# Fitting a nanobody to a CENP-V/GFA domain protein

The site posed a problem of mixed chemistry: a proline-rich stretch with an exposed aromatic ring lay beside acidic and basic side chains. A binder had to cover nonpolar surface without leaving charges or backbone groups unsatisfied. The target was a CENP-V/GFA domain-containing protein from a Gammaproteobacteria bacterium, and the binder was a nanobody.

Target sequence: MADQVQGRCLCGAVTFETDAVPTAQILCYCSDCQSVSGGPAYAAYLVPLANVALLSGEVSAFTVTAESGRQNTRKFCTQCGSRVWAEIPELSMASVSGFALPRGHFRPEGLHRAGNAPDWCVLDERLPAFPPEA

Starting nanobody: QVQLVESGGGLVQAGGSLRLSCAASGFTNGFNFLYWYRQAPGKEREWVAAIIMIDDDTEYADSVKGRFTISRDNAKNTVYLQMNSLKPEDTAVYYCYVYQNGHYWGQGTQVTVSA

Predicted complex (target, then binder):
């Protein structure tokens, strides 16, 4: 069994647990992620869907169907609105909000769609990007 | 331990096709991104194509878009680069590259396209 890490929403009403070692950790700059986060990127902590367990509190959901046909269901706290994770059942993956996890736990490994970053945003050039940018 | 091995390079006439393979081994937890790069003599190494392993999303450099296709075998840690309508300008050593807690490059495979 992999070790677990516990996460929470802003107000603390929602708590959950997931893998302490993620499948991937990505800063995603796509337009949906920008809309959801209200910033230039979303901190995506990717784990198997089966490995996200709600421990307390209530979440609400919002589902987008991508052009590929894949469902993406974003979960958020009903009290404070904080995003806690998103579910992509067709890939058996969840994208946990990296900043719902303990401080310092999220450490990005790559940049997704970094070409959508605003020109005032400084990117970490040490990280690989998909796609690679000039 | 961790290895990337390219194969499938060779000599081909302009307009021809080749399929390159990149066999990845030693990645105990898998990897998320795989990139193809190429380097022609006297030039800087340049990106060609990339794939995300989670959903098989792909991207291509403008110079190869429509002619090259990246894909993979889900049963194996092998990624392919199908190169069609080859031009002399595609002549280069082709490298696969993975970042997973470090930078891993293959040793490369030579592709030569004759006029």
């Amino acid at each position: 069994m992999a070790d677990q890490v516990q996460g929470r929403c802003l107000c603390g009403a929602v708590t959950f647990e997931t893998d302490a070692v993620p499948t991937a950790q990505i800063l995603c700059y796509c337009s949906d992620c920008q809309s959801v986060s209200g910033g230039p990127a979303y901190a995506a902590y990717l784990v198997p869907l089966a490995n996200v367990a709600l421990l307390s509190g209530e979440v609400s959901a919002f589902t987008v169907t991508a052009e590929s046909g894949r469902q993406n269901t974003r979960k958020f706290c009903t009290q404070c609105g904080s995003r806690v994770w998103a579910e992509i059942p067709e890939l058996s993956m969840a994208s946990v909000s990296g900043f719902a996890l303990p401080r310092g736990h999220f450490r990005p490994e790559g940049l997704h769609r970094a070409g959508n970053a605003p020109d005032w945003c400084v990117l970490d050039e040490r990280l690989p990007a998909f796609p690679p940018e000039a | 331990q961790v290895q990337l091995v390219e194969s499938g390079g060779g000599l081909v006439q302009a307009g021809g096709s080749l399929r390159l393979s990149c066999a990845a081994s030693g990645f105990t937890n898998g990897f998320n991104f795989l990139y193809w790069y190429r380097q022609a003599p006297g030039k800087e190494r340049e990106w060609v194509a990339a794939i995300i392993m989670i959903d098989d999303d792909t991207e291509y450099a403008d110079s190869v878009k429509g002619r090259f296709t990246i894909s993979r075998d889900n049963a194996k840690n092998t990624v392919y680069l199908q190169m069609n309508s080859l031009k002399p300008e595609d002549t280069a050593v082709y490298y696969c590259y993975v970042y997973q807690n470090g930078h891993y490059w293959g040793q490369g495979t030579q592709v030569t396209v004759s006029a």

All structures and effects came from computation, and none was confirmed by experiment. Numbering runs sequentially along each chain, without an antibody scheme. Mutated residues belong to the binder, and their contact partners to the target.

## 1. I51M + D57E

In CDR2, Ile51 grazed the target's Phe130, while Asp57 packed against that ring and formed a salt bridge with Arg113. The pair was predicted to improve binding and became the running best. Met51 remained peripheral; Glu57 kept the aspartate's contacts and added a hydrogen bond to His112. Longer reach probably helped, although neither mutation was tested alone.

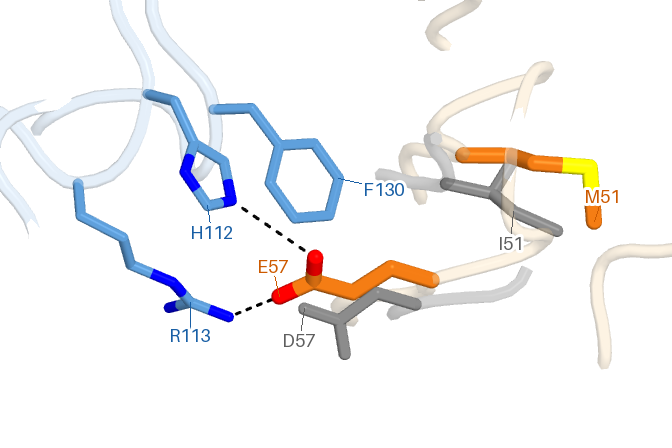
I51M + D57E near His112, Arg113 and Phe130, with old side chains gray, new ones orange and target residues blue. In every panel, a dashed line is a polar contact in that particular model; a bond that most other predictions lack is treated as absent in the text.

## 2. A50D + T58S

Ala50 in CDR2 rested on Phe130, which Thr58 only brushed. The predicted effect was strongly negative. No reliable pose emerged. Burying a carboxylate beside the ring could explain this, but Ser58 may have contributed.

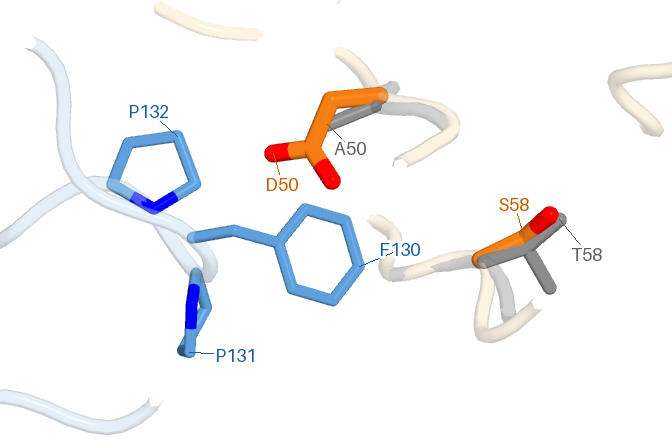
A50D + T58S laid onto the earlier pose, near Phe130, Pro131 and Pro132.

## 3. Y99K

Tyr99 in CDR3 lay against Glu109, Leu127 and Pro128. Lysine was predicted to improve binding and was carried forward. It packed along Arg126, Leu127 and Pro128 and hydrogen-bonded to the backbone of Glu125 and Arg126. A flexible chain ending in an amine apparently suited this loop's carbonyls.

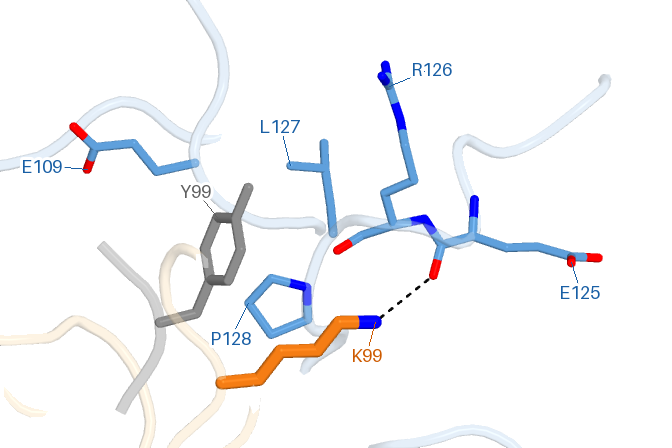
Y99K with Glu109 and the Glu125 to Pro128 stretch.

## 4. A50W

Ala50 still sat against Phe130. Tryptophan was predicted to impair binding severely. The complex could not be modelled confidently, suggesting too little room for an indole.

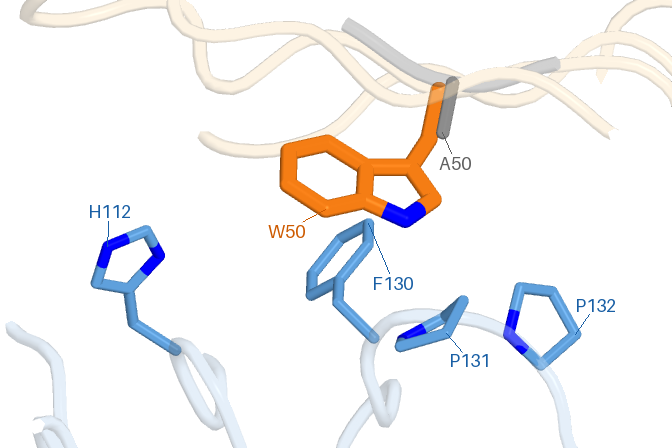
A50W near His112, Phe130, Pro131 and Pro132.

## 5. K99F

Lys99 ran along Arg126 to Pro128 and hydrogen-bonded to the target's backbone. For phenylalanine, the predicted effect was negative. The ring touched Glu109 and Pro128 but could donate no hydrogen bond, a likely reason for the loss.

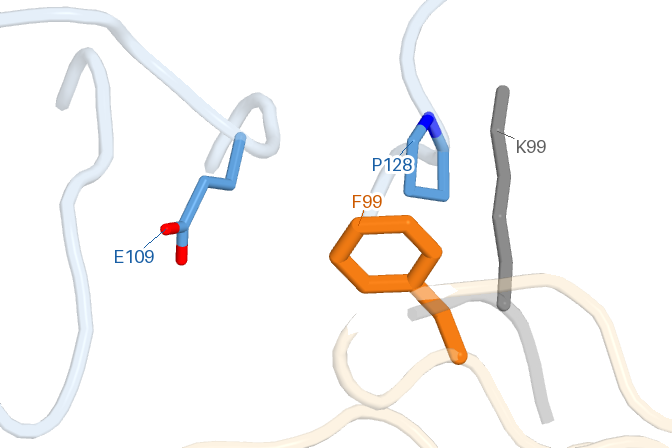
K99F near Glu109 and Pro128, with the old binder laid onto the new pose.

## 6. N32L + Q100K

Asn32 in CDR1 hydrogen-bonded to Glu109; Gln100 in CDR3 had no stable partner. With a positive predicted effect, this variant became the running best. Leu32 packed against Ile26 and Glu109, while Lys100 also lacked a partner. Nonpolar packing may have outweighed the lost hydrogen bond, but the mutations were not separated, and neighboring contacts shifted too.

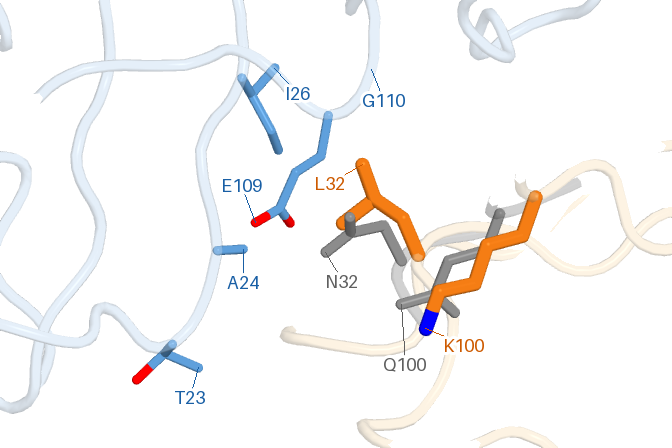
N32L + Q100K with Thr23, Ala24, Ile26, Glu109 and Gly110.

## 7. E57L

Glu57 engaged His112, Arg113 and Phe130. Leucine was predicted to impair binding. It merely skimmed His112 and Phe130, so the hydrogen bond and salt bridge were apparently surrendered for little in return.

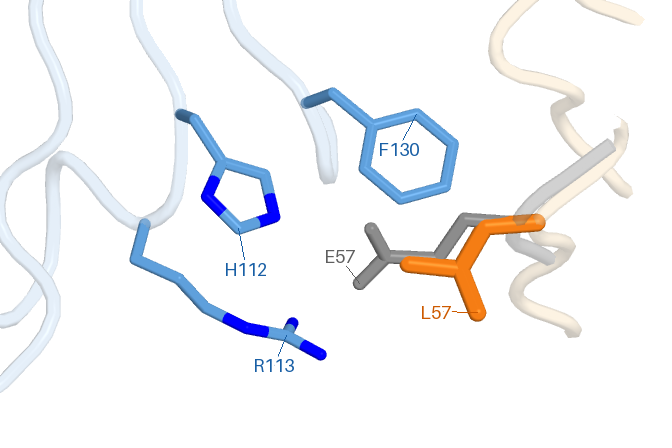
E57L beside His112, Arg113 and Phe130.

## 8. G30S + K99F

Gly30 in CDR1 made no lasting contact, whereas Lys99 now bonded to the Glu125 backbone and lined Arg126 to Pro128. The predicted effect was negative. Ser30 found no partner, and Phe99 reached only Pro128. Given step 5, losing lysine probably sufficed to explain this.

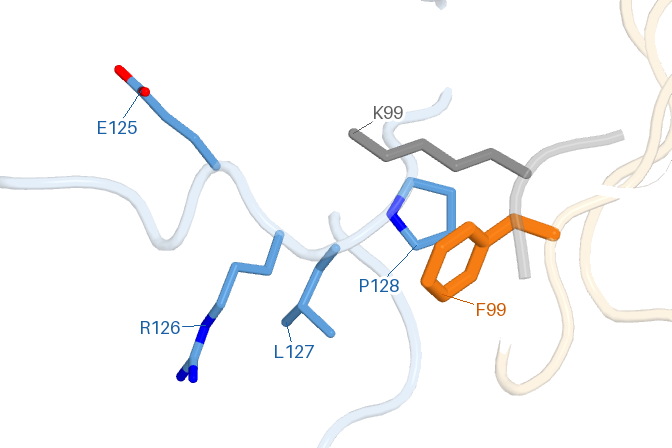
K99F beside Glu125, Arg126, Leu127 and Pro128.

## 9. I52H + K99Y

Ile52 in CDR2 packed on Phe130, and Lys99 held the Glu125 to Pro128 stretch. Together, the mutations were predicted to impair binding greatly. His52 still met Phe130, but Tyr99 retained only Pro128. Tyrosine had already fared worse than lysine, and a polar imidazole against the target's ring may have added to the cost.

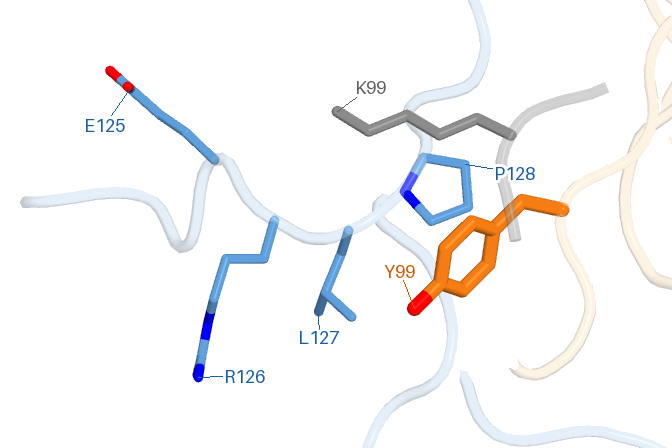
K99Y beside Glu125, Arg126, Leu127 and Pro128.

## 10. E57S + K99L

Glu57 paired with His112 and Arg113, and Lys99 with the Glu125 backbone. Replacing both had a negative predicted effect. Ser57 hardly reached Arg70 or Phe130, and Leu99 touched only Pro128. Polar anchors vanished at both positions, and either loss could have mattered.

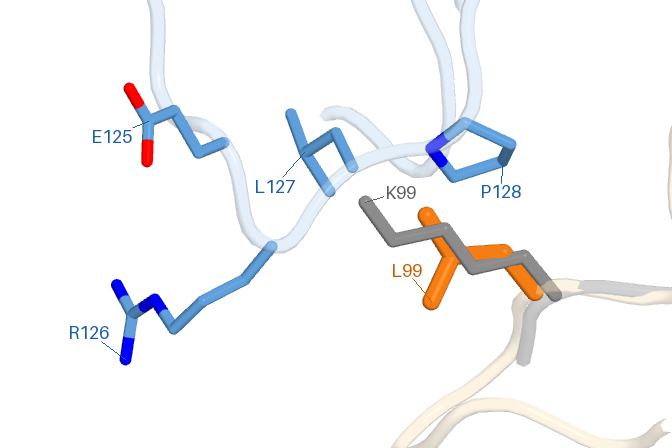
K99L beside Glu125, Arg126, Leu127 and Pro128.

## 11. E59I

Glu59 in CDR2 formed a salt bridge with Arg113 and packed against it, Phe130 and Pro131. Isoleucine was predicted to impair binding. It kept Phe130 and Pro131 but lost Arg113, suggesting that the charge pair mattered.

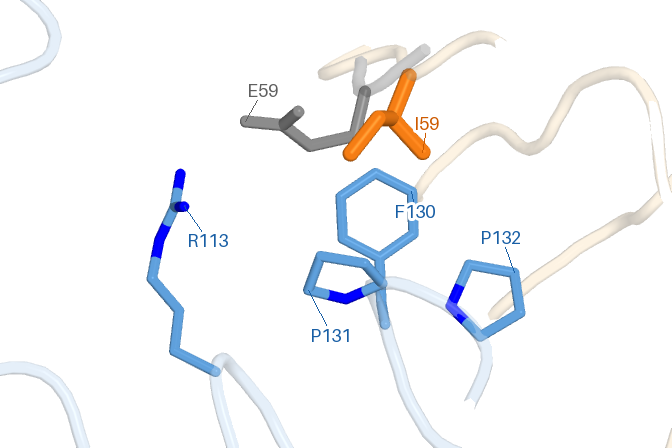
E59I with Arg113, Phe130, Pro131 and Pro132.

## 12. I52L

Ile52 leaned on Phe130. With leucine, the predicted effect was neutral, and the running best stayed. Leu52 made the same contact, so branching seemed unimportant between these isomers.

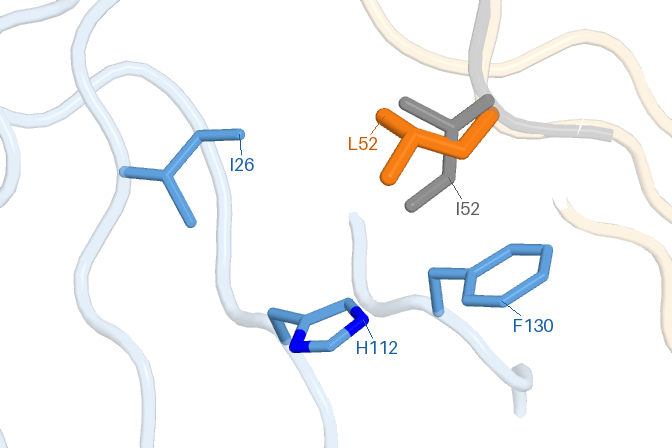
I52L near Ile26, His112 and Phe130.

## 13. F33L + Y35Q

In CDR1, Phe33 covered Gly110 and Pro128 to Phe130, while Tyr35 hydrogen-bonded to the Ala129 backbone and touched Pro132. The predicted effect was strongly negative. Leu33 kept Pro128 and Phe130, and Gln35 only Pro132. Reduced packing and the missing hydrogen bond were both plausible causes.

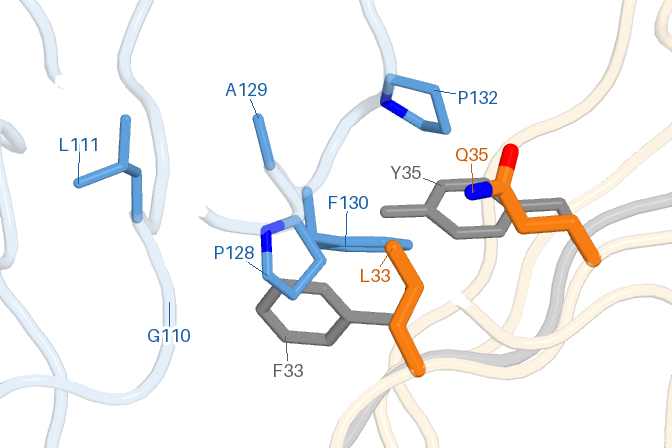
F33L + Y35Q near Gly110, Pro128, Ala129, Phe130 and Pro132.

## 14. F33I + D55M

Phe33 spanned Gly110 and Pro128 to Phe130. Asp55 in CDR2 touched Leu91 and held Arg70 through a salt bridge and a backbone hydrogen bond. Binding was predicted to stay about the same, so the pair was not kept. Ile33 lost only Gly110. Met55 preserved the backbone bond but traded the salt bridge and Leu91 for Ile26 and His112; new packing may have offset the losses.

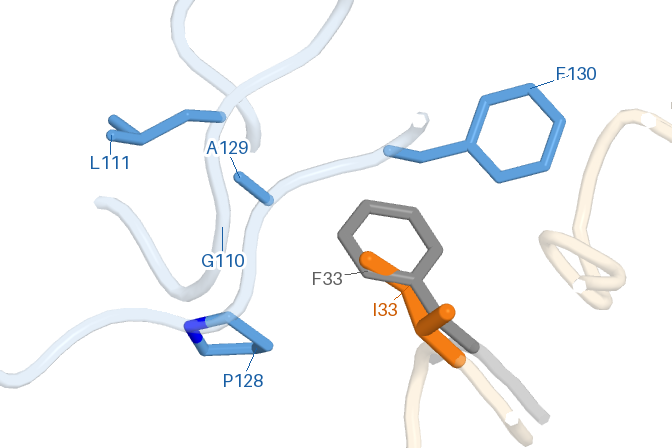
F33I near Gly110, Leu111, Pro128, Ala129 and Phe130.

## 15. Y35L + E57Q

Tyr35 bonded to the Ala129 backbone, and Glu57 to His112 and Arg113. This combination was predicted to impair binding. Leu35 touched only Pro132, while Gln57 hydrogen-bonded to His112 and Arg113 without a salt bridge. The missing hydroxyl, the missing charge or both may have been responsible.

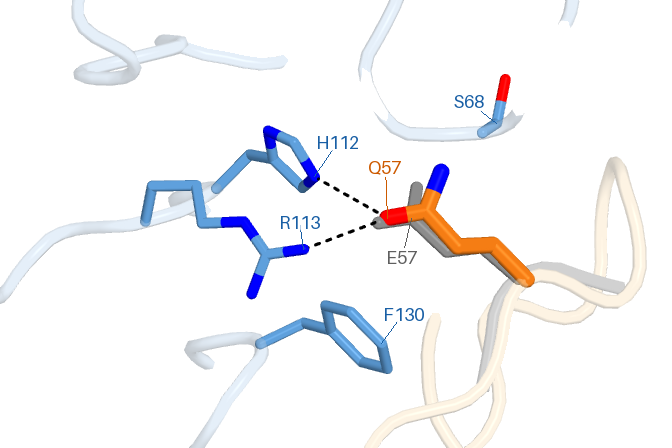
E57Q with Ser68, His112, Arg113 and Phe130.

## 16. L32F + I52T

Leu32 contacted Ile26 and Glu109, and Ile52 contacted Phe130. The predicted effect was negative. Phe32 exchanged Ile26 for Ala24, and Thr52 stayed on Phe130. These modest shifts did not clearly explain the result.

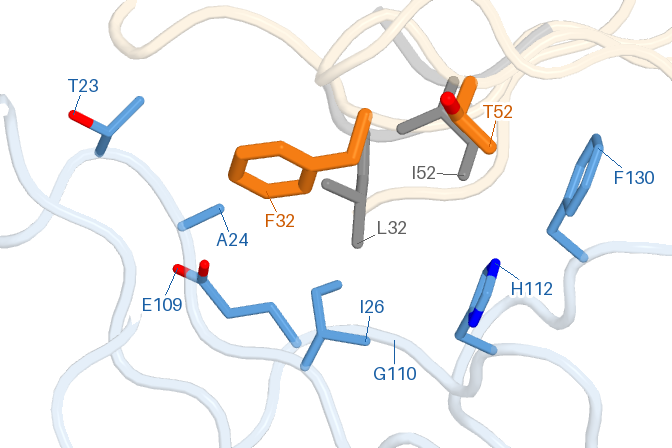
L32F + I52T near Ala24, Ile26, Glu109 and Phe130.

## 17. L32S + E57H

Leu32 sat against Ile26 and Glu109, while Glu57 linked His112 and Arg113. The mutations were predicted to impair binding sharply. Ser32 hydrogen-bonded to Glu109 but left Ile26, and His57 kept only Phe130. The binder's Glu59 also lost its salt bridge, so abandoning Arg113 probably contributed.

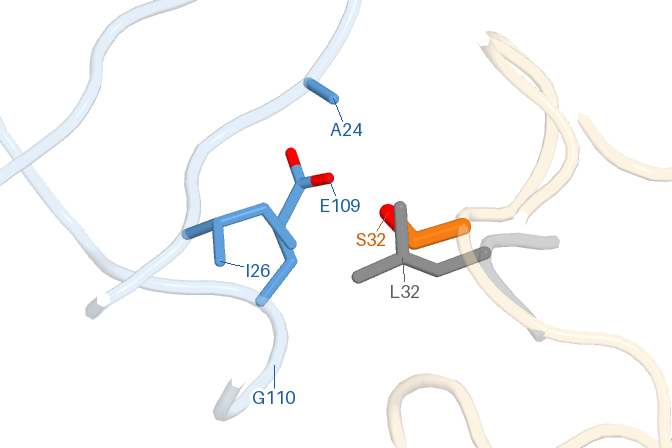
L32S near Ala24, Ile26, Glu109 and Gly110.

## 18. F33M + E57I

Phe33 lay over Gly110 and Pro128 to Phe130, and Glu57 held His112 and Arg113. A large negative effect was predicted. Met33 lost Gly110, Ile57 retained only Phe130, and the binder's Asp55 released Arg70. Since Ile33 had lost the same contact in step 14 with little net effect, the broken polar interactions seemed the likelier cause.

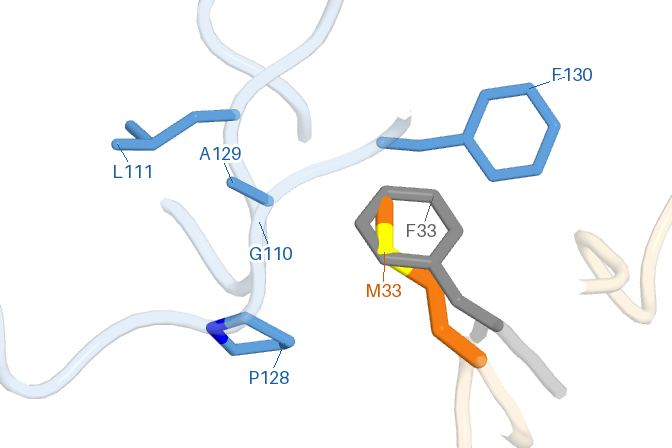
F33M near Gly110, Leu111, Pro128, Ala129 and Phe130.

## The resulting design

The overall best came from step 6 and carried N32L + I51M + D57E + Y99K + Q100K. It was predicted to bind far better than the starting nanobody, with a confidently modelled interface.

Final sequence: QVQLVESGGGLVQAGGSLRLSCAASGFTNGFLFLYWYRQAPGKEREWVAAMIMIDDETEYADSVKGRFTISRDNAKNTVYLQMNSLKPEDTAVYYCYVKKNGHYWGQGTQVTVSA

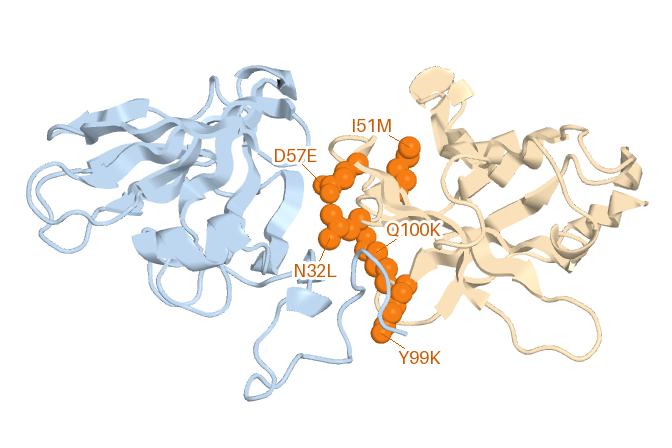
The final complex, with the target pale blue, the binder pale orange and mutated side chains as orange spheres.

## What this target wants from a binder

The predictions favored a nonpolar cover for the target's Pro128 to Pro132 stretch, supplied by the binder's Phe33, Tyr35, framework Trp47, Ala50 and Ile52. Position 50 appeared to need a small side chain, and position 52 accepted isoleucine or leucine. Variants lacking Tyr35 and its backbone hydrogen bond fared worse, although each carried another mutation.

Around that core, the predictions favored glutamates at binder positions 57 and 59 facing the target's Arg113, with Glu57 also reaching His112, and lysine at 99 facing the Glu125 backbone. Leucine at 32 was favored more tentatively, while Phe33 and Asp55 were replaceable together.

They argued against bulk, and probably charge, at position 50, aromatic rings at 99, and trading either glutamate for a hydrocarbon side chain.